Designing a minibinder against a cyanobacterial FinO-like protein

The target is a fertility inhibition FinO-like protein from Cyanophyceae, or possibly one domain of it. The binder is a helical miniprotein of 71 residues.

Target sequence: MDARSEITIKISGSLPPAKPAPNKKVEVELVDQNGLLFRVLLNGKSWRKAEANASEFAEWVASVSGKLAHNPETGFEIIDAGIQIFEKKKKDTTPVESDAVTESQASASA

Starting binder: SPENDYKLLATAPFVADGDVSPEQAEKSGIKLLREIKKESGVFSEIVLPAVEAISKYSPAFKAEADKIMNQ

The two are predicted to dock like this:
């Protein structure tokens, strides 16, 4: 049997605090709706971009996605993890908003 | 870099949940797929299901993804 675990944790409201980690990464802890704790290493540049977008966007959704792993010393981890953040679009009541095609979160991956 | 594979995999669920428009998913997905192609030149077993999931919401994404994956 070939089985693999992929996990996505969706985040809204606020981003968790991050600690510096080796190799230009940051470490974050995520707690899901069931109280499960996940430790995640993320690319530092990707994290800083997500922080900037979270500060800029009035409403946003984000995800942390990767391989689910378990370490006997540290518990659950998300390996090879990436973070995405999207601006949530409001229902249109003011069509003069010229940035309606904003995909800035997608273009920041460079 | 496998992080882009997992970002791509996570994209369609945002559309299904109503948090992201098909157009946002299309543009993000195309950018991610191009980066994956450039970085590795091959597509992992995660990429195909991710592409199929986004394609359900955007025929334009499907067309461009087919071109990128067949280069």
């Amino acid at each position: 049997m070939d089985a693999r675990s992929e996990i996505t944790i969706k985040i809204s409201g606020s981003l968790p605090p991050a600690k510096p980690a080796p190799n230009k990464k940051v470490e974050v802890e995520l707690v899901d709706q069931n109280g499960l704790l996940f430790r995640v290493l993320l690319n530092g540049k990707s994290w800083r971009k997500a922080e900037a977008n979270a500060s800029e966007f009035a409403e946003w959704v984000a995800s942390v996605s990767g391989k689910l792993a378990h370490n006997p010393e540290t518990g659950f981890e998300i390996i090879d993890a990436g973070i995405q953040i999207f601006e949530k679009k409001k229902k249109d009541t003011t069509p003069v908003e010229s940035d309606a095609v904003t995909e800035s979160q997608a273009s920041a991956s460079a | 870099s496998p992080e882009n594979d997992y970002k791509l995999l996570a994209t369609a669920p945002f559309v299904a949940d109503g948090d992201v428009s098909p157009e946002q998913a299309e543009k993000s997905g195309i950018k991610l797929l191009r980066e994956i192609k450039k970085e590795s030149g091959v597509f992992s077993e995660i990429v195909l299901p991710a592409v199929e999931a986004i394609s359900k919401y955007s025929p334009a994404f499907k067309a461009e993804a087919d071109k990128i994956m067949n280069q």

The site is mostly the face of a beta sheet, including target residues E6, K10, V61 to K67 and G82 to E87, with loop residues such as R4 and D80 at its edges. The binder lays its first helix across this face, with further contacts from its loops and second helix. All structures and binding effects here are computed, and however reasonable they look, none has been measured. Each step makes substitutions in the template, meaning the best design so far, and is compared with it.

Step 1. F14Y/I46S has a strongly negative predicted effect. Binder F14, in the first helix, lies against target K10, V61, A62, S63 and F86, while I46, in the third, only grazes target R4 and E6. The variant cannot be placed on the target with confidence. The added hydroxyl may crowd the site, or serine may support the third helix poorly; the two cannot be separated.

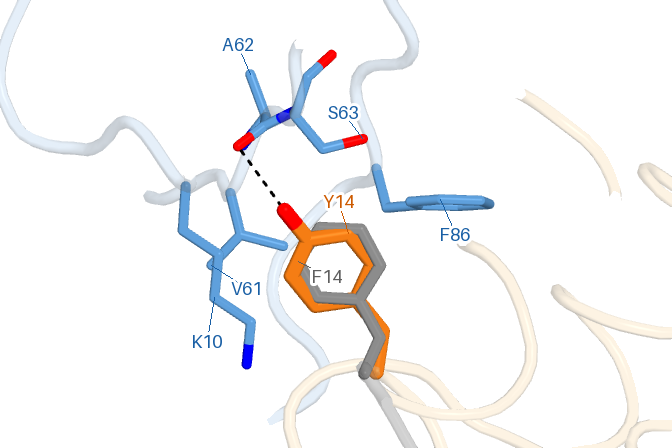
F14Y beside target K10, V61, A62, S63 and F86, with the old side chain in gray, the new one in orange and target residues in blue. Throughout, dashed lines are the polar contacts of just the one model drawn; the discussion ignores those that don't recur across predictions.

Step 2. With F14S alone, predicted affinity is much higher. Serine makes only glancing contact with target K10, V61 and S63, but binder L9 now rests against target S65. Since giving up so much packing helps, the phenyl ring is probably an awkward fit that keeps the helix from settling onto the sheet. This variant becomes the template.

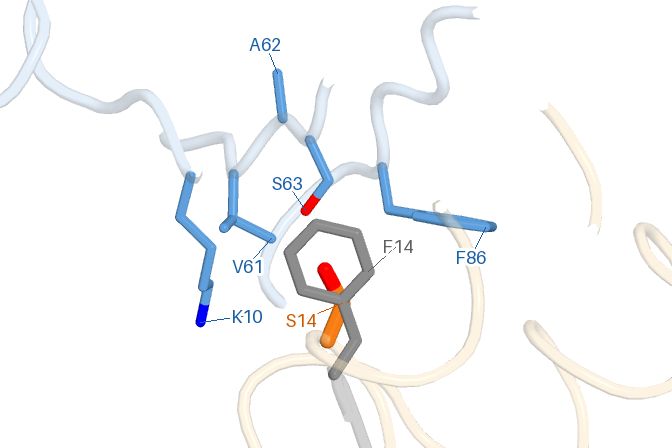
F14S with target K10, V61, A62, S63 and F86.

Step 3. K7M/S14L makes the modelled interaction stronger. In the first helix, M7 gives up the lysine's hydrogen bond to target S46 but stays against target G82 and Q84. L14 reaches the same target residues as the original phenylalanine, and the backbone of binder A10 gains a hydrogen bond to target S63. Leucine plausibly fills the patch without the ring's bulk, though methionine may share the credit. Both are carried forward.

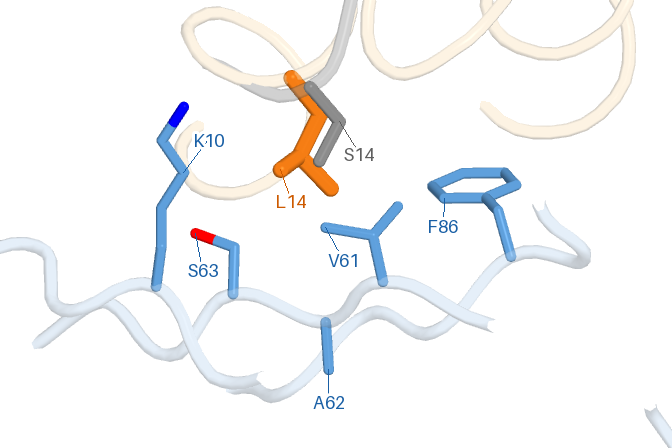
S14L with target K10, V61, A62, S63 and F86.

Step 4. L14I/D19Y is predicted to diminish binding sharply. Isoleucine keeps most of leucine's neighbours but trades target K10 for Q84. In the loop after the first helix, binder D19 forms a salt bridge with target K10; tyrosine loses it and lies against target V61 and K88. Either the missing charge pair or isoleucine's branching close to the backbone could be responsible.

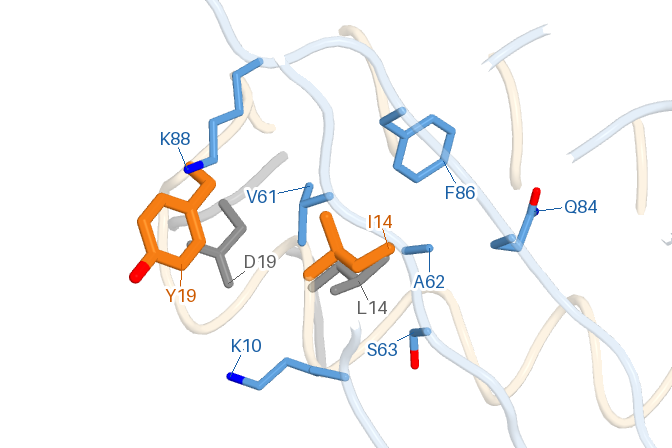
L14I and D19Y with target K10, V61, A62, S63, Q84, F86 and K88.

Step 5. For E3F/M7K/E45K, predicted affinity is far lower. Near the start of the first helix, F3 still touches target N43 but loses the glutamate's hydrogen bond to target S46, which binder K7 now bonds to. In a binder loop, K45 replaces a salt bridge to target R4 with contact between two positive side chains. Removing both acids is a likely cost, although no substitution is isolated.

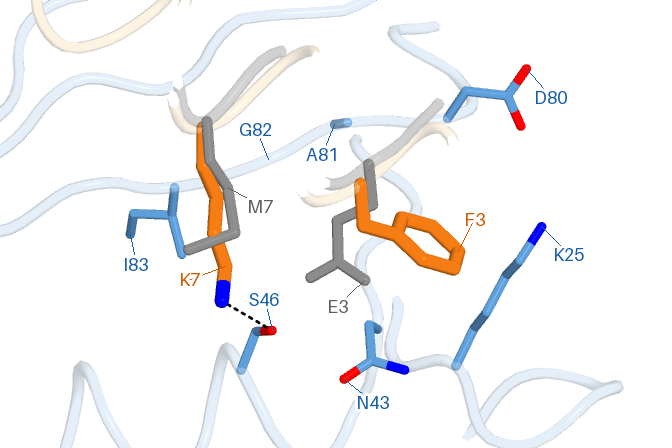
E3F and M7K with target K25, N43, S46 and D80 to I83.

Step 6. D17Q leaves the modelled interaction essentially unchanged. At the end of the first helix, a salt bridge to target K10 becomes a hydrogen bond. Elsewhere, binder M7 gains a backbone hydrogen bond to target Q84, while binder E3 and A10 lose their bonds to target S46 and S63. A neutral polar partner seems sufficient here. The template keeps D17.

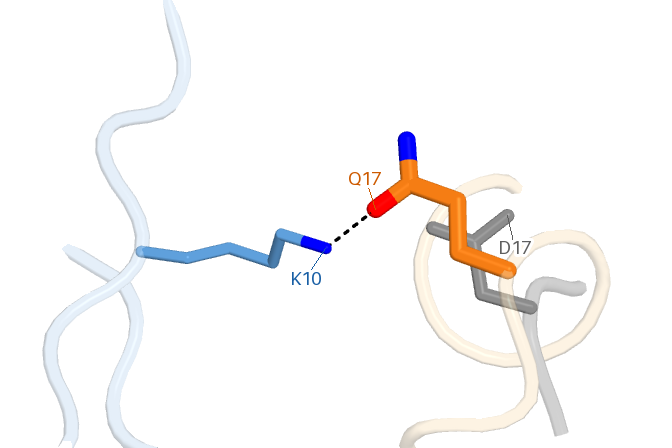
D17Q with target K10.

Step 7. The predicted effect of A10V/S28D/L32M is strongly negative. Binder A10 sits tight against target S63 and Q84. In the second helix, S28 hydrogen-bonds to target Q84 beside F86, and L32 just brushes Q84. No reliable complex emerges for the variant. Valine may be too wide for the gap, and aspartate may be unwelcome beside an aromatic ring.

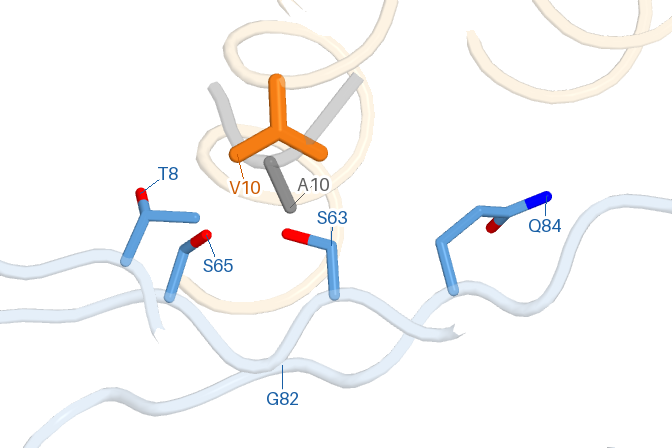
A10V with target T8, S63, S65, G82 and Q84.

Step 8. S28A/V42Y/E52R is predicted to boost binding. A28 loses the hydrogen bond to target Q84 yet keeps its contact with F86, a suitable neighbour for a methyl group. Binder positions 42, in a loop, and 52, in the third helix, have no consistent target contact before or after. Alanine may stabilize the second helix, but the contacts do not explain the gain. All three substitutions enter the template.

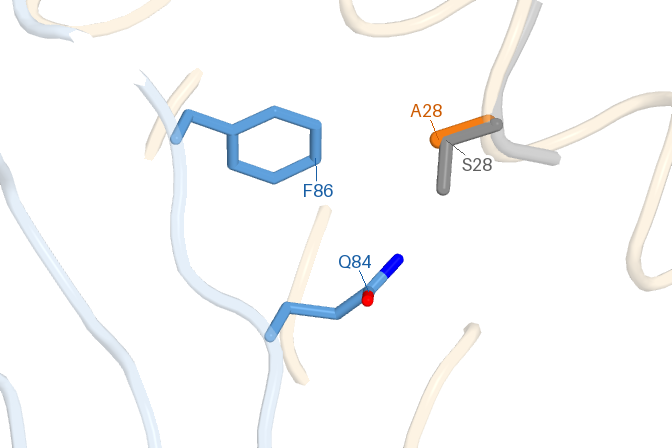
S28A with target Q84 and F86.

Step 9. D17I makes the modelled interaction much weaker. Isoleucine still touches target K10 but offers nothing to its charged amino group, and binder E3 loses a hydrogen bond to target N43. Set beside the tolerated glutamine of step 6, this suggests that position 17 needs to accept a hydrogen bond from the lysine, with or without a charge.

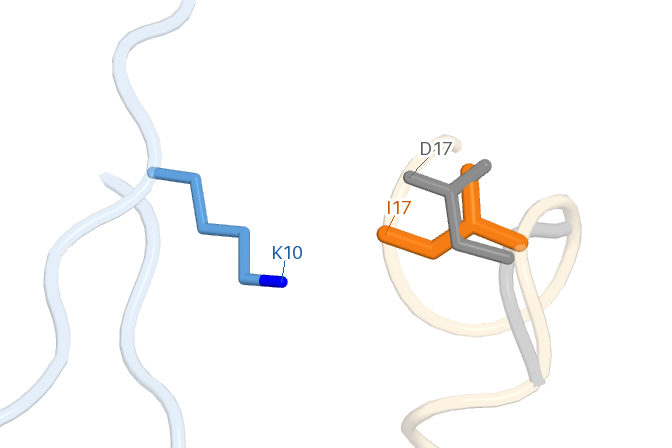
D17I with target K10.

Step 10. With E3T/Q24D/L32N, predicted affinity is lower. The shorter T3 loses glutamate's hydrogen bonds to target N43 and S46. In the second helix, D24 exchanges a hydrogen bond to the backbone of target E87 for a salt bridge with target K89. N32 bonds to target Q84, while binder T11 stops doing so. The new polar contacts apparently fail to repay those they replace.

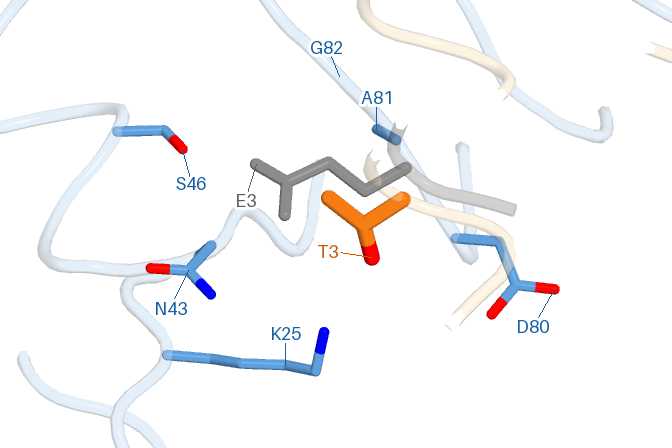
E3T with target K25, N43, S46, D80, A81 and G82.

Step 11. Q24Y has a large negative predicted effect. Tyrosine lies against target F86 but loses both the hydrogen bond to the target E87 backbone and the contact with K89. Along the first helix, binder E3 lets go of target S46, and M7 and A10 leave target Q84. New contacts, including a salt bridge from binder E3 to target K25, do not compensate. Glutamine's amide probably helps hold the binder in register.

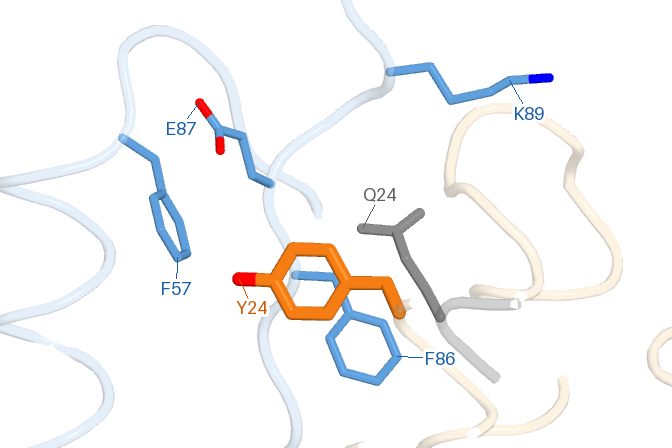
Q24Y with target F57, F86, E87 and K89.

Step 12. E3N/G18S is predicted to diminish binding greatly. The variant has no trustworthy placement, so only the old contacts can guide us. Asparagine is shorter than binder E3 and may not reach target N43 and S46. Binder G18 scarcely touches target K91, but its loop may need a backbone shape that glycine adopts more easily than serine.

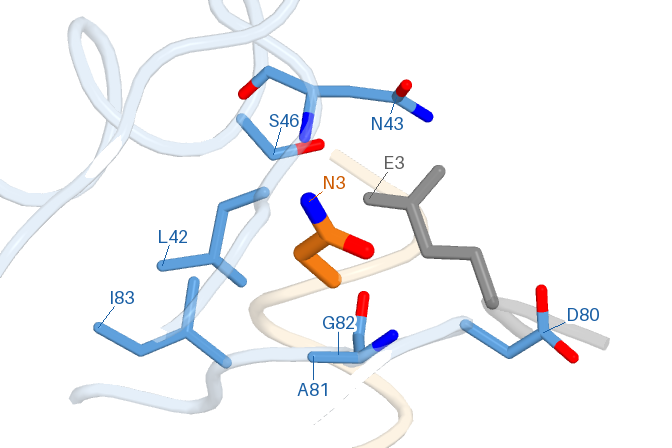
E3N, laid onto the template's pose, with target L42, N43, S46 and D80 to I83.

Step 13. Under T11N/L14Y/Q24W, the modelled interaction gets far weaker, and the binder's position becomes uncertain. In the template, binder T11 hydrogen-bonds to target Q84 and touches F86, L14 covers the patch around target V61, and Q24 holds the target E87 backbone. Large rings at 14 and 24 may overfill this region, consistent with steps 2 and 11, while the effect of asparagine remains unknown.

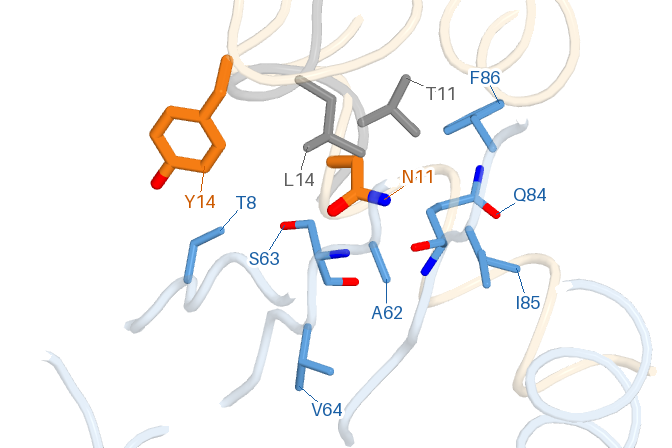
L14Y and T11N, laid onto the template's pose, with target T8, A62, S63, V64, Q84, I85 and F86.

Step 14. Predicted affinity is much lower for T11Q/L14K, which yields no dependable binding geometry. Lysine would bring a positive charge between the nonpolar target V61 and F86, close to the like charge of target K10. Glutamine may also be too long to reproduce threonine's hydrogen bond to target Q84. Either could disturb the centre of the interface.

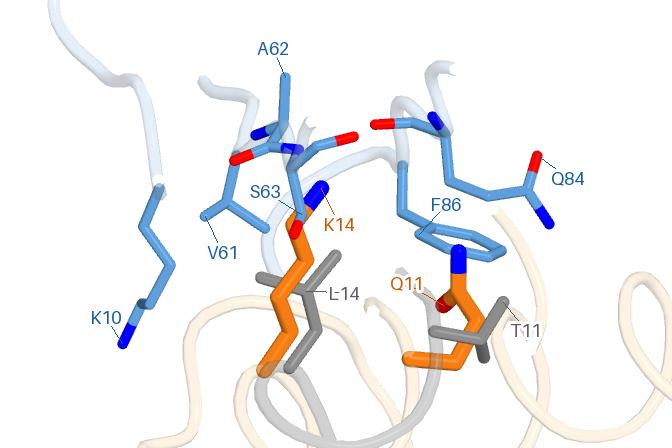
L14K and T11Q, laid onto the template's pose, with target K10, V61, A62, S63, Q84 and F86.

Step 15. A10L alone is predicted to diminish binding markedly. Its backbone hydrogen bonds to target S63 and S65 survive, but alanine's packing against S63 and Q84 is lost and the binder shifts. Binder P2 and E3 leave target D80 and N43, while D19 gains contacts with target K88 and K89, and Y42 meets target D80. The helix seems to lie too close to the sheet here to accommodate leucine.

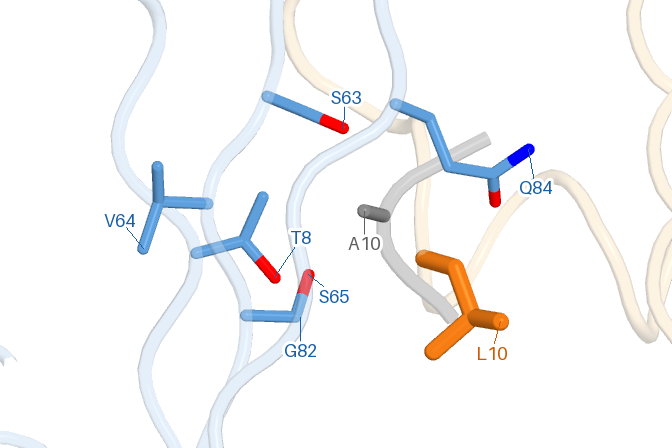
A10L with target T8, S63, V64, S65, G82 and Q84.

Step 16. For M7F/L14Y, the predicted effect is strongly negative, and no convincing complex forms in the model. Flexible binder M7 lies over target G82 and Q84, where a rigid ring may fit poorly. Tyrosine at 14 again accompanies a loss of confident placement, as in steps 1 and 13, but each time other substitutions come with it.

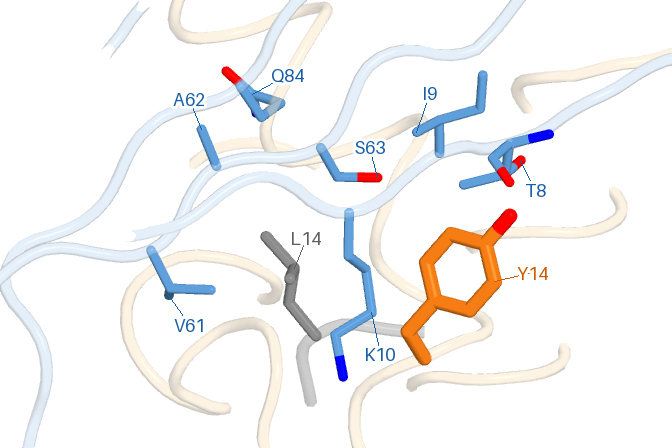
L14Y, laid onto the template's pose, with target T8, I9, K10, V61, A62, S63 and Q84.

Step 17. A10L/L14M leaves the modelled interaction much weaker. Both positions face target S63 in the template, and the variant cannot be reliably positioned. Step 15 shows that leucine at 10 is costly by itself. Methionine at 14 does not rescue it, but we cannot tell how methionine would fare alone.

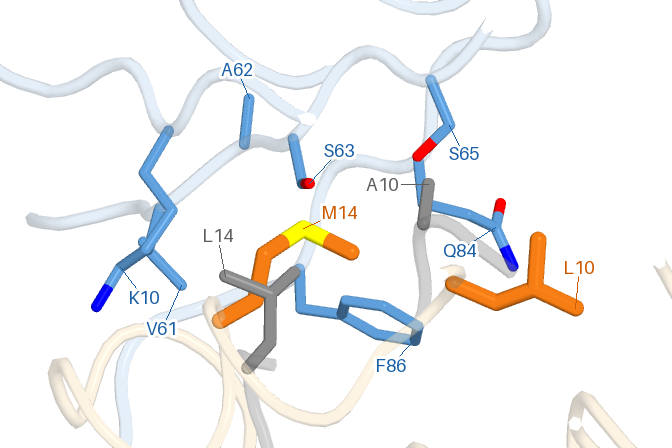
L14M and A10L, laid onto the template's pose, with target K10, V61, A62, S63, S65, Q84 and F86.

Step 18. Y6H/E45R gives lower predicted affinity. In the first helix, histidine keeps most of tyrosine's packing, loses target K67, and adds hydrogen bonds to target E6 and the D80 backbone. R45 turns the salt bridge with target R4 into a close pairing of like charges, and binder E3 loses its bond to target N43. Repulsion is a plausible cause, as in step 5, though the smaller ring may contribute.

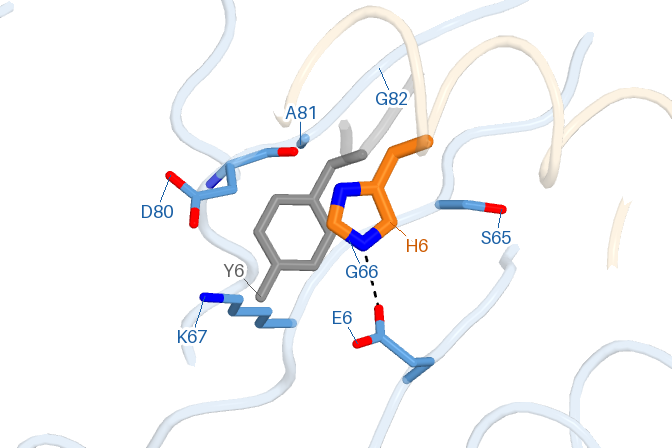
Y6H with target E6, S65, G66, K67, D80, A81 and G82.

The best design is the template from step 8, which differs from the start by K7M/F14L/S28A/V42Y/E52R. Its predicted affinity is much higher than the starting binder's, and its interface is modelled with confidence.

Final binder: SPENDYMLLATAPLVADGDVSPEQAEKAGIKLLREIKKESGYFSEIVLPAVRAISKYSPAFKAEADKIMNQ

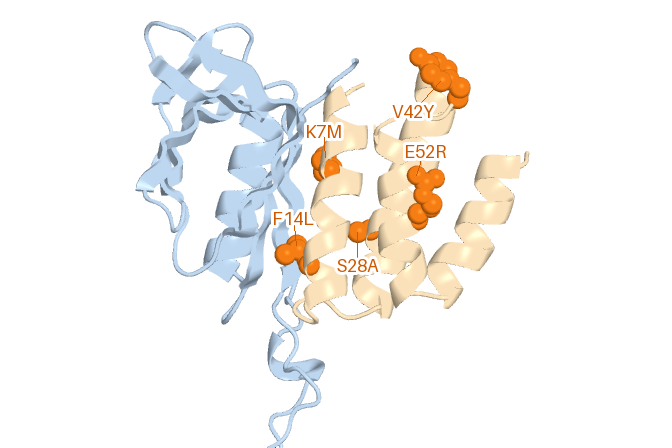
The final complex, with the target in pale blue, the binder in pale orange and side chains that differ from the start as orange spheres.

The predictions favor a first helix that lies close to the target's sheet. Binder position 10 should stay small, with alanine against target S63 and Q84. Position 14, over target V61 and F86, does best with leucine, tested together with methionine at 7, and even serine is preferred to phenylalanine. Binder Y6 against target S65 to K67, T11 bonded to target Q84, and A28 against target F86 complete the centre, although none is tested alone.

Around this centre, the predictions favor polar partners: aspartate or glutamine at binder position 17 for target K10, and glutamine at 24 for the target E87 backbone. Combined substitutions give weaker support for keeping binder E3 for target N43 and S46, D19 for target K10 and K91, and E45 for target R4. The features to avoid are bulk at 10, aromatic rings at 14 or 24, a nonpolar side chain at 17, and probably positive charge at 14 or 45.